The target was an IS116/IS110/IS902 family transposase.

Target sequence: MLQATRITLGLLAHRIGRLSEQIRDVDARLARLVDCHAPQLLDVVGIGPDTAVALLITVGDNPERLDSEASFAALCGVSPVERSSGRRQFRRLNRGGDRQANAALHRIVFTRLRVDPRTQGYYERRIKEGKTRREIVRCLKRYAAREVFHLVKQLQPGPRS

Starting minibinder sequence: SEAEPEELFQELAALAQELNQRIKDAVEKAGDEKNRKKIIRQTRRLIRRLERAKRKAQRLAKSYDAMGDVLISYAEDLLELANTLVDILQ

Structure prediction before any mutation:
Amino acid sequence: MLQATRITLGLLAHRIGRLSEQIRDVDARLARLVDCHAPQLLDVVGIGPDTAVALLITVGDNPERLDSEASFAALCGVSPVERSSGRRQFRRLNRGGDRQANAALHRIVFTRLRVDPRTQGYYERRIKEGKTRREIVRCLKRYAAREVFHLVKQLQPGPRS
Amino acid sequence: SEAEPEELFQELAALAQELNQRIKDAVEKAGDEKNRKKIIRQTRRLIRRLERAKRKAQRLAKSYDAMGDVLISYAEDLLELANTLVDILQ
Repeated sequence: MLQATRITLGLLAHRIGRLSEQIRDVDARLARLVDCHAPQLLDVVGIGPDTAVALLITVGDNPERLDSEASFAALCGVSPVERSSGRRQFRRLNRGGDRQANAALHRIVFTRLRVDPRTQGYYERRIKEGKTRREIVRCLKRYAAREVFHLVKQLQPGPRS
Repeated sequence: SEAEPEELFQELAALAQELNQRIKDAVEKAGDEKNRKKIIRQTRRLIRRLERAKRKAQRLAKSYDAMGDVLISYAEDLLELANTLVDILQ
């Protein structure tokens, strides 16, 4: 009983170690792909390889949403005011990148508020100016969306001719 | 320690993936009444989980301030989408 328990724990620890190694390998591969296609995204505070890939997939699935900053912000769920006809409501809800782009913006703001003194200082200043915490988070998401928009719009490929 | 806010972020991201699947199911299958009712039921269960996650985020905001506020915002965005899906399907 005790010996079998120790063997079982040893096998679990080895399994966890291998899973952690596999995750690190995927992150490294994603970073190389982003470096090839959009290296400037990784220079943005709060954007890691997973977030950059999510944003690139969103843009690739929704290239028409790069026609304006406002359209891109709506795609990311920062300014979600959309007029829609009945049948197009499902298509707007089923945009493959909407949930991932929204998650990416929340991750960027979450990370910036944790580690970036400039973002932390902005947050505290806006509180003193009487803004609500919700308004400040929304503003931070819009700043991140604008920054990402300009970077990914520069990446739109033309025809290869 | 920032393990609790990160764990809740991962929970919200997983719920977002489940919501994405419910929306895909609705596009493909909601023409059939049996499937439509099933999708509504599944989405209402997801709404209850999102409401619990929002309450966790509200508790975390007392200790983690701005990080908790981001988690509340994320849960609210997902709740808006999930409620819209139920409204469309009803």

All structures and binding outcomes here are predictions, with no experimental measurements behind them.

## Mutant 1: proline in place of Asp65

For binding to the target, proline in place of Asp65 was predicted to be beneficial. In binder helix 3, the aspartate had only grazed target Arg133, and the proline just brushed target Tyr123. Elsewhere, binder Ile23 traded target Asn94 for Arg99, binder Leu81 and Thr84 reached target Leu93 and Gln89 respectively, and binder Leu89 left target Phe90. The gain may have come from this shift in seating, since the proline's own contact explained little. This became the best design so far.

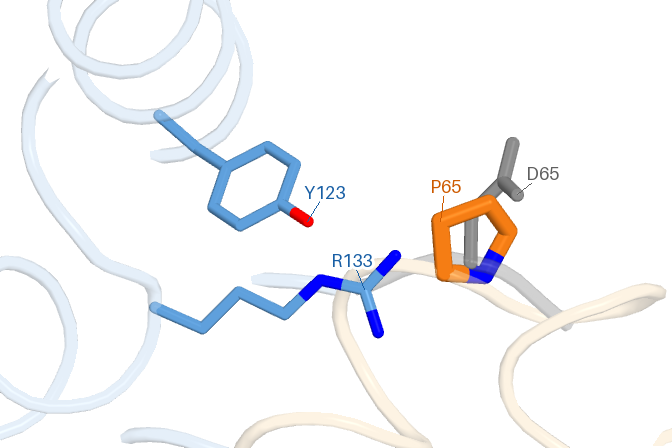
Proline (orange) in place of binder Asp65 (gray), with target Tyr123 and Arg133 in blue. These views use one predicted model apiece and draw its polar contacts as dashes; a bond that most other predictions lack is treated as absent in the text.

## Mutant 2: tyrosine in place of Met67

Taken on its own, tyrosine in place of Met67 appeared to strongly disfavor predicted binding. The helix 3 methionine had rested against target Phe110 and Arg114, and the mutant could not be placed reliably on the target. A rigid ring may not fit where the flexible chain did.

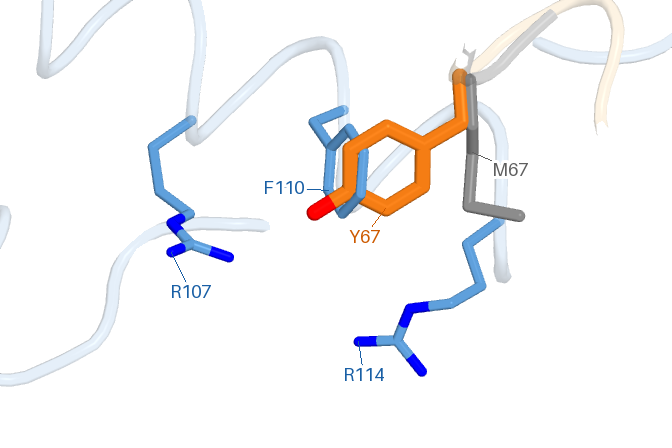
Tyrosine in place of binder Met67, overlaid on the earlier pose with target Arg107, Phe110 and Arg114.

## Mutant 3: glycine in place of Met67

Computationally, the binder carrying glycine in place of Met67 bound far less favorably than the best design so far. No dependable complex emerged. Glycine leaves nothing to cover target Phe110 and Arg114, and can loosen a helix. Together with the tyrosine result, this suggested a need for a substantial but pliable side chain.

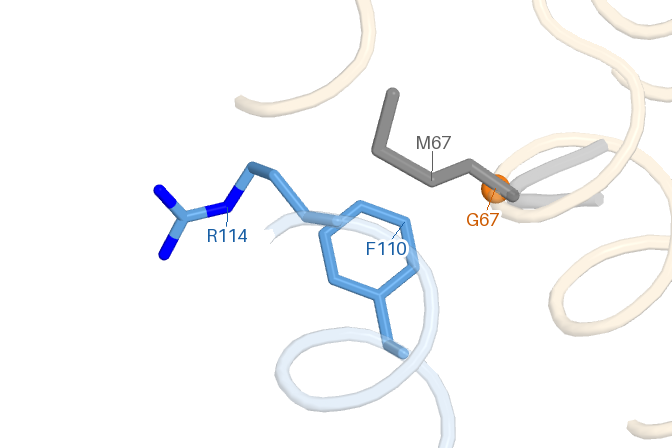
Glycine in place of binder Met67, overlaid on the earlier pose with target Phe110 and Arg114.

## Mutant 4: methionine in place of Leu71

As far as predicted binding went, methionine in place of Leu71 was highly detrimental. This helix 3 leucine had also touched target Phe110, and the mutant's placement was uncertain. Both side chains are hydrophobic, so leucine's compact, branched shape may have been what mattered.

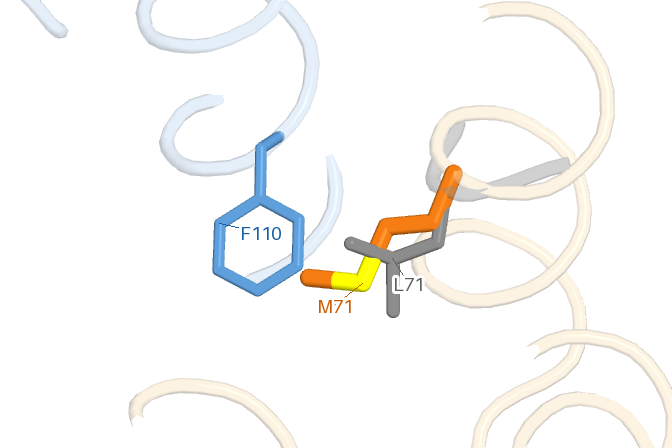
Methionine in place of binder Leu71, overlaid on the earlier pose with target Phe110.

## Mutant 5: lysine in place of Leu81

Putting lysine in place of Leu81 badly hurt modelled binding. The leucine, on helix 3, had lain against target Leu93, and the mutant gave no trustworthy complex. Lysine would bring a positive charge near target Arg92 and Arg99, making repulsion a plausible cause.

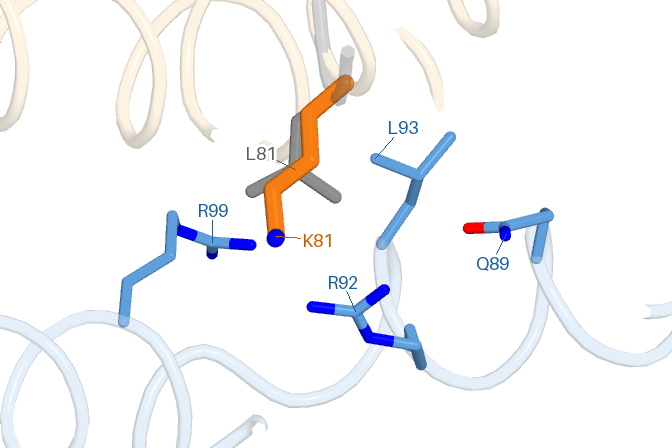
Lysine in place of binder Leu81, overlaid on the earlier pose with target Gln89, Arg92, Leu93 and Arg99.

## Mutant 6: leucine in place of Pro5

The model suggested that leucine in place of Pro5 greatly hindered recognition of the target. Near the start of helix 1, the proline had leaned on target Phe110. The leucine's contacts could not be established, but it may have been too large or lost the rigidity that proline supplied.

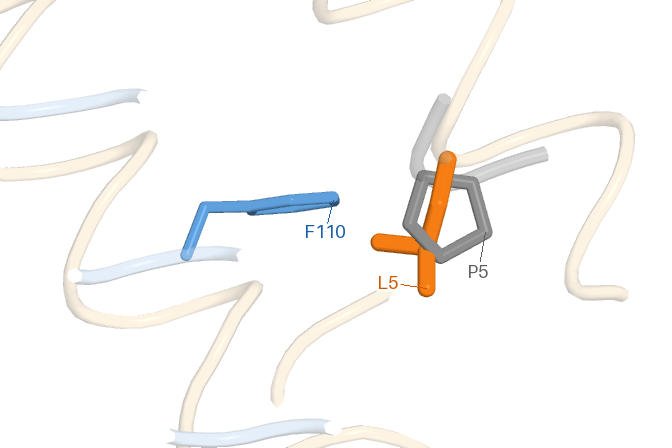
Leucine in place of binder Pro5, overlaid on the earlier pose with target Phe110.

## Mutant 7: alanine in place of Glu6

For binding to the target, alanine in place of Glu6 was predicted to be very detrimental. The helix 1 glutamate had formed a salt bridge with target Arg107. Short, uncharged alanine cannot make that pairing, which may be why no convincing bound arrangement was found.

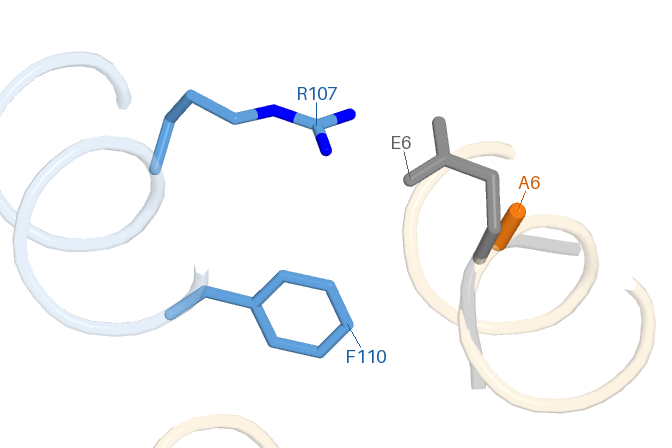
Alanine in place of binder Glu6, overlaid on the earlier pose with target Arg107 and Phe110.

## Mutant 8: tryptophan in place of Ala66

By itself, tryptophan in place of Ala66 appeared to disfavor computed binding heavily. The helix 3 alanine had nestled against target Leu113 and Tyr123. The mutant had no reliable placement, probably because a bulky indole could not fit a space suited to a methyl group.

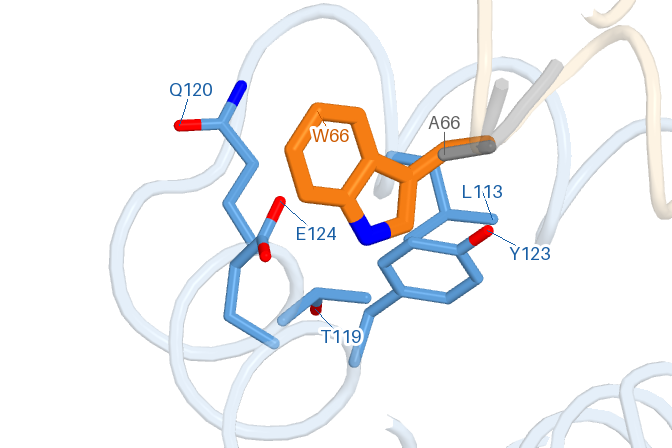
Tryptophan in place of binder Ala66, overlaid on the earlier pose with target residues including Leu113, Gln120 and Tyr123.

## Mutant 9: aspartate in place of Glu2

Computationally, the binder with aspartate in place of Glu2 bound much less favorably than the best design so far. In the starting complex, this loop glutamate had lain along target Arg114 and formed a salt bridge with it. Aspartate keeps the charge but is one carbon shorter, so it may have lacked the reach, although the mutant complex was too uncertain to tell.

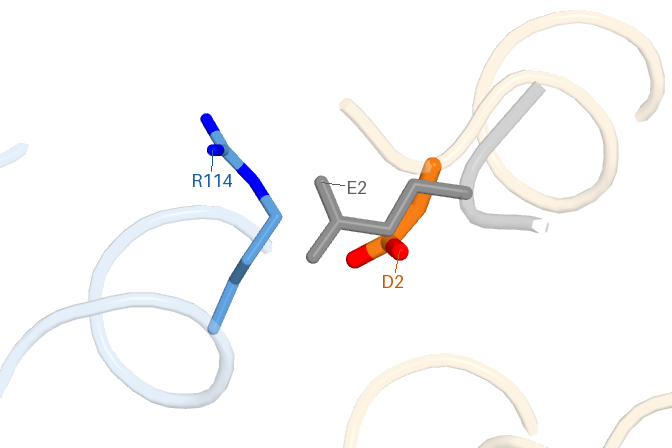
Aspartate in place of binder Glu2, overlaid on the earlier pose with target Arg114.

## Mutant 10: glutamine in place of Asp77

As far as modelled binding went, glutamine in place of Asp77 was severely detrimental. The helix 3 aspartate had hydrogen-bonded to target Asn102, touched His106 and formed a salt bridge with Lys141. No clear binding mode remained. Glutamine can still hydrogen-bond, so the lost charge or added length was the likelier problem.

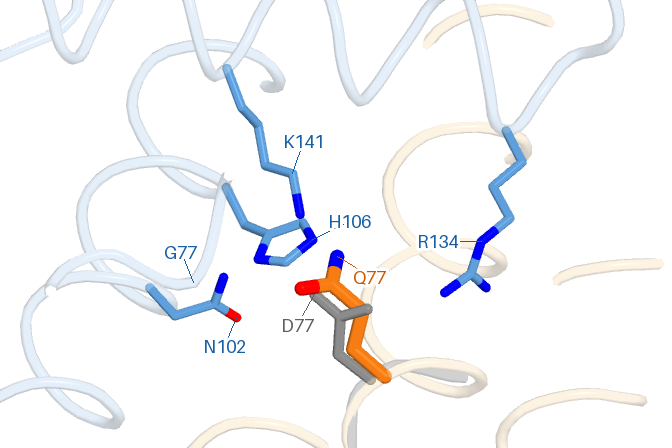
Glutamine in place of binder Asp77, overlaid on the earlier pose with target residues including Asn102, His106 and Lys141.

## Mutant 11: tyrosine in place of Ser73

Putting tyrosine in place of Ser73 sharply hurt predicted binding. The small helix 3 serine had hydrogen-bonded to target His106 while sitting against target Val137. The mutant's position was unresolved. Tyrosine holds its hydroxyl much farther out, and its ring probably crowded the site.

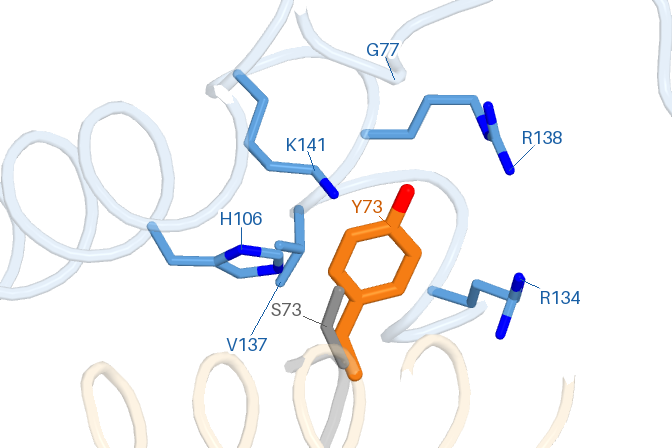
Tyrosine in place of binder Ser73, overlaid on the earlier pose with target residues including His106, Val137 and Lys141.

## Mutant 12: tyrosine in place of Phe9

The model suggested that tyrosine in place of Phe9 strongly hindered recognition of the target. The helix 1 phenylalanine had fitted among target His106, Arg107 and Phe110, and the mutant yielded no credible complex. The added hydroxyl may have lacked room or been buried without a partner.

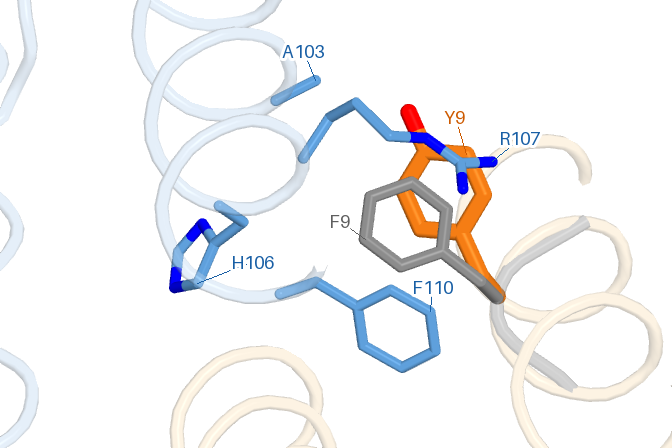
Tyrosine in place of binder Phe9, overlaid on the earlier pose with target Ala103, His106, Arg107 and Phe110.

## Mutant 13: isoleucine in place of Phe9

For target binding, isoleucine in place of Phe9 was computed to be highly detrimental. Its contacts could not be assigned, but the shorter, branched chain presumably could not span target His106, Arg107 and Phe110 as the flat ring had. Both mutations here pointed to a preference for a nonpolar aromatic ring.

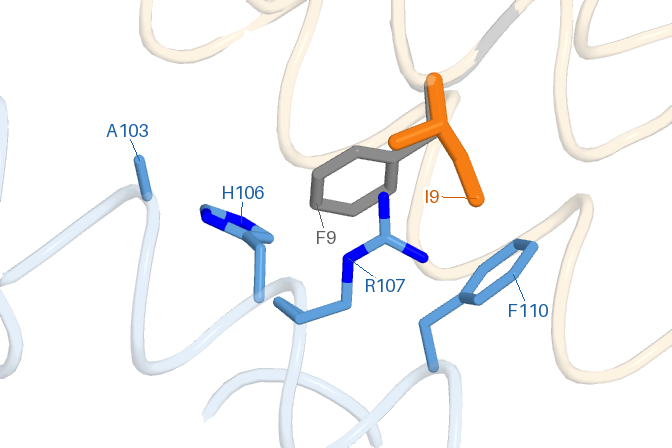
Isoleucine in place of binder Phe9, overlaid on the earlier pose with target Ala103, His106, Arg107 and Phe110.

## Mutant 14: isoleucine in place of Thr84

Taken alone, isoleucine in place of Thr84 appeared to favor predicted binding. Late in helix 3, both side chains touched target Gln89 and Leu93, and binder Leu85 now reached that leucine too. Exchanging a hydroxyl for hydrocarbon probably suited this hydrophobic spot. The mutation joined Pro65 in the best design so far.

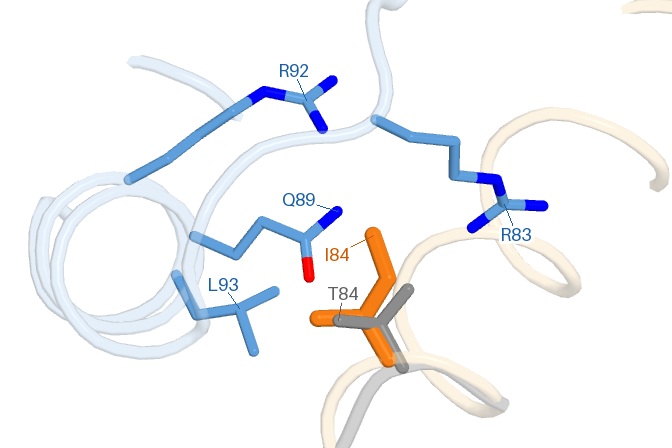
Isoleucine in place of binder Thr84, with target Arg83, Gln89, Arg92 and Leu93.

## Mutant 15: aspartate in place of Leu81

Computationally, the binder carrying aspartate in place of Leu81 bound favorably compared with the best design so far. The leucine had by now been touching target Leu93 and Arg99. Aspartate kept the first contact and made the second a salt bridge, which apparently outweighed lost packing of binder Asn20, Val27 and Ile84 against target Arg99, Asn94 and Gln89, respectively. A preference for negative charge would also fit the poor result with lysine here. Asp81 was carried forward with Pro65 and Ile84.

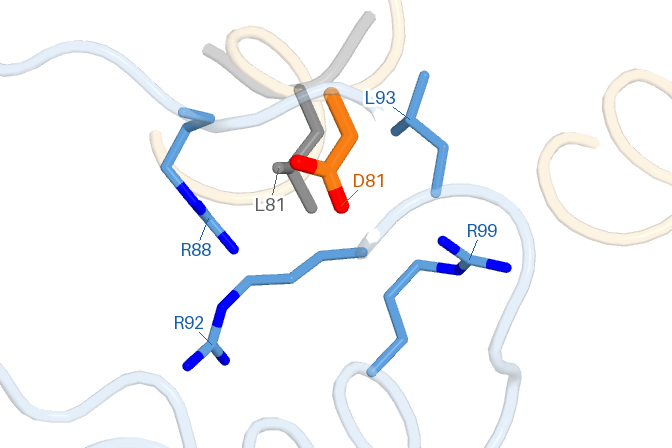
Aspartate in place of binder Leu81, with target Arg88, Arg92, Leu93 and Arg99.

## Mutant 16: serine in place of Glu4

As far as predicted binding went, serine in place of Glu4 was essentially neutral. Neither residue at this helix 1 position made a lasting contact with the target, so there was probably little to gain or lose. Glu4 was retained.

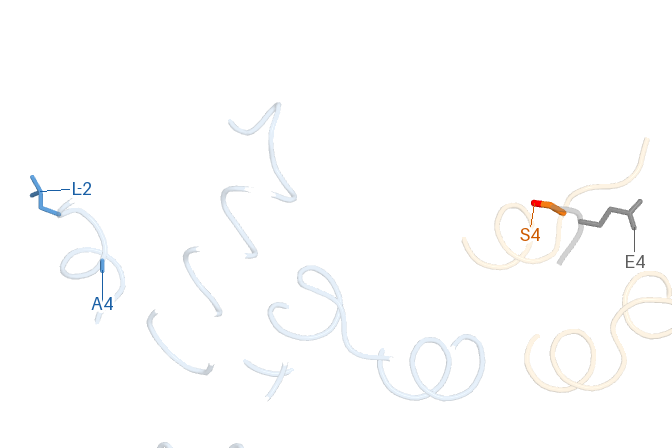
Serine in place of binder Glu4, with target Leu2 and Ala4.

## Mutant 17: leucine in place of Ile84

Putting leucine in place of Ile84 was about neutral for modelled binding. Leucine kept the contact with target Leu93 and added Gln89. Binder Val27 regained target Asn94, and binder Asp81 formed a salt bridge with target Arg92. Why these additions brought no benefit was unclear, though either isomer may cover target Leu93 adequately. Ile84 stayed.

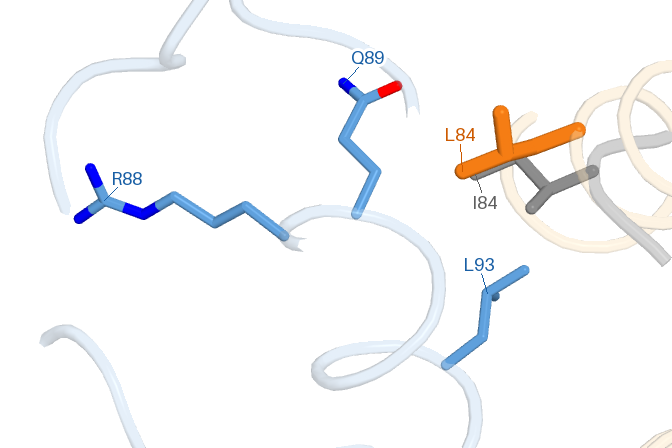
Leucine in place of binder Ile84, with target Arg88, Gln89 and Leu93.

## The best design and the target's preferences

Mutant 15 was the best overall, with proline in place of Asp65, aspartate in place of Leu81 and isoleucine in place of Thr84. It was predicted to bind far better than the starting design, and its interface was modelled with confidence.

Final sequence: SEAEPEELFQELAALAQELNQRIKDAVEKAGDEKNRKKIIRQTRRLIRRLERAKRKAQRLAKSYPAMGDVLISYAEDLLEDANILVDILQ

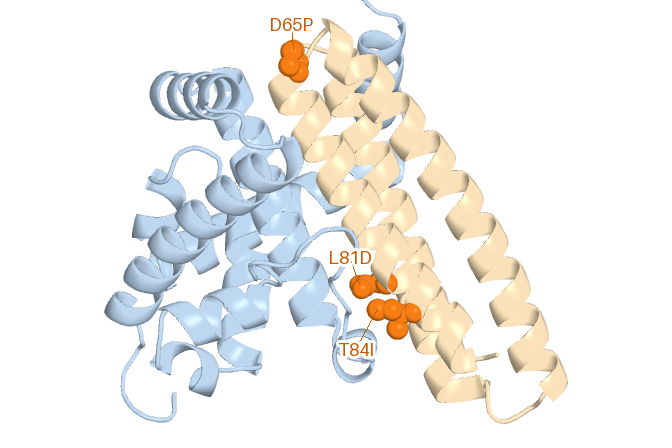
The final complex, with the target pale blue, the binder pale orange and the changed side chains Pro65, Asp81 and Ile84 as orange spheres.

The predictions favored a closely fitted nonpolar core around target Phe110, built from binder Pro5, Phe9, Met67, Val70 and Leu71, with binder Tyr74 against target Ala103 and His106. They favored small side chains at binder positions 66 and 73, and proline over aspartate at 65. At a second hydrophobic patch, isoleucine or leucine at binder position 84 suited target Leu93, while binder Ile23 and Ile88 met target Leu93 and Phe90, respectively.

Around these patches, the predictions favored acidic side chains facing the target's positive charges. Binder Glu6 paired with target Arg107, Asp69 with Arg133, Glu76 with Arg134, Asp77 with Arg134 and Lys141, and Asp81 with Arg99. Glutamate was also preferred to aspartate at binder position 2, although its salt bridge was absent from the final interface. Binder Ile23, Asp69, Val70, Tyr74, Glu76 and Ile88 were never varied, so their roles rested on modelled contacts alone.

On the binder, the predictions argued against bulky rings at positions 66 and 73, removing the charge at 6 or 77, lysine at 81, and even conservative-looking changes to the core residues tested.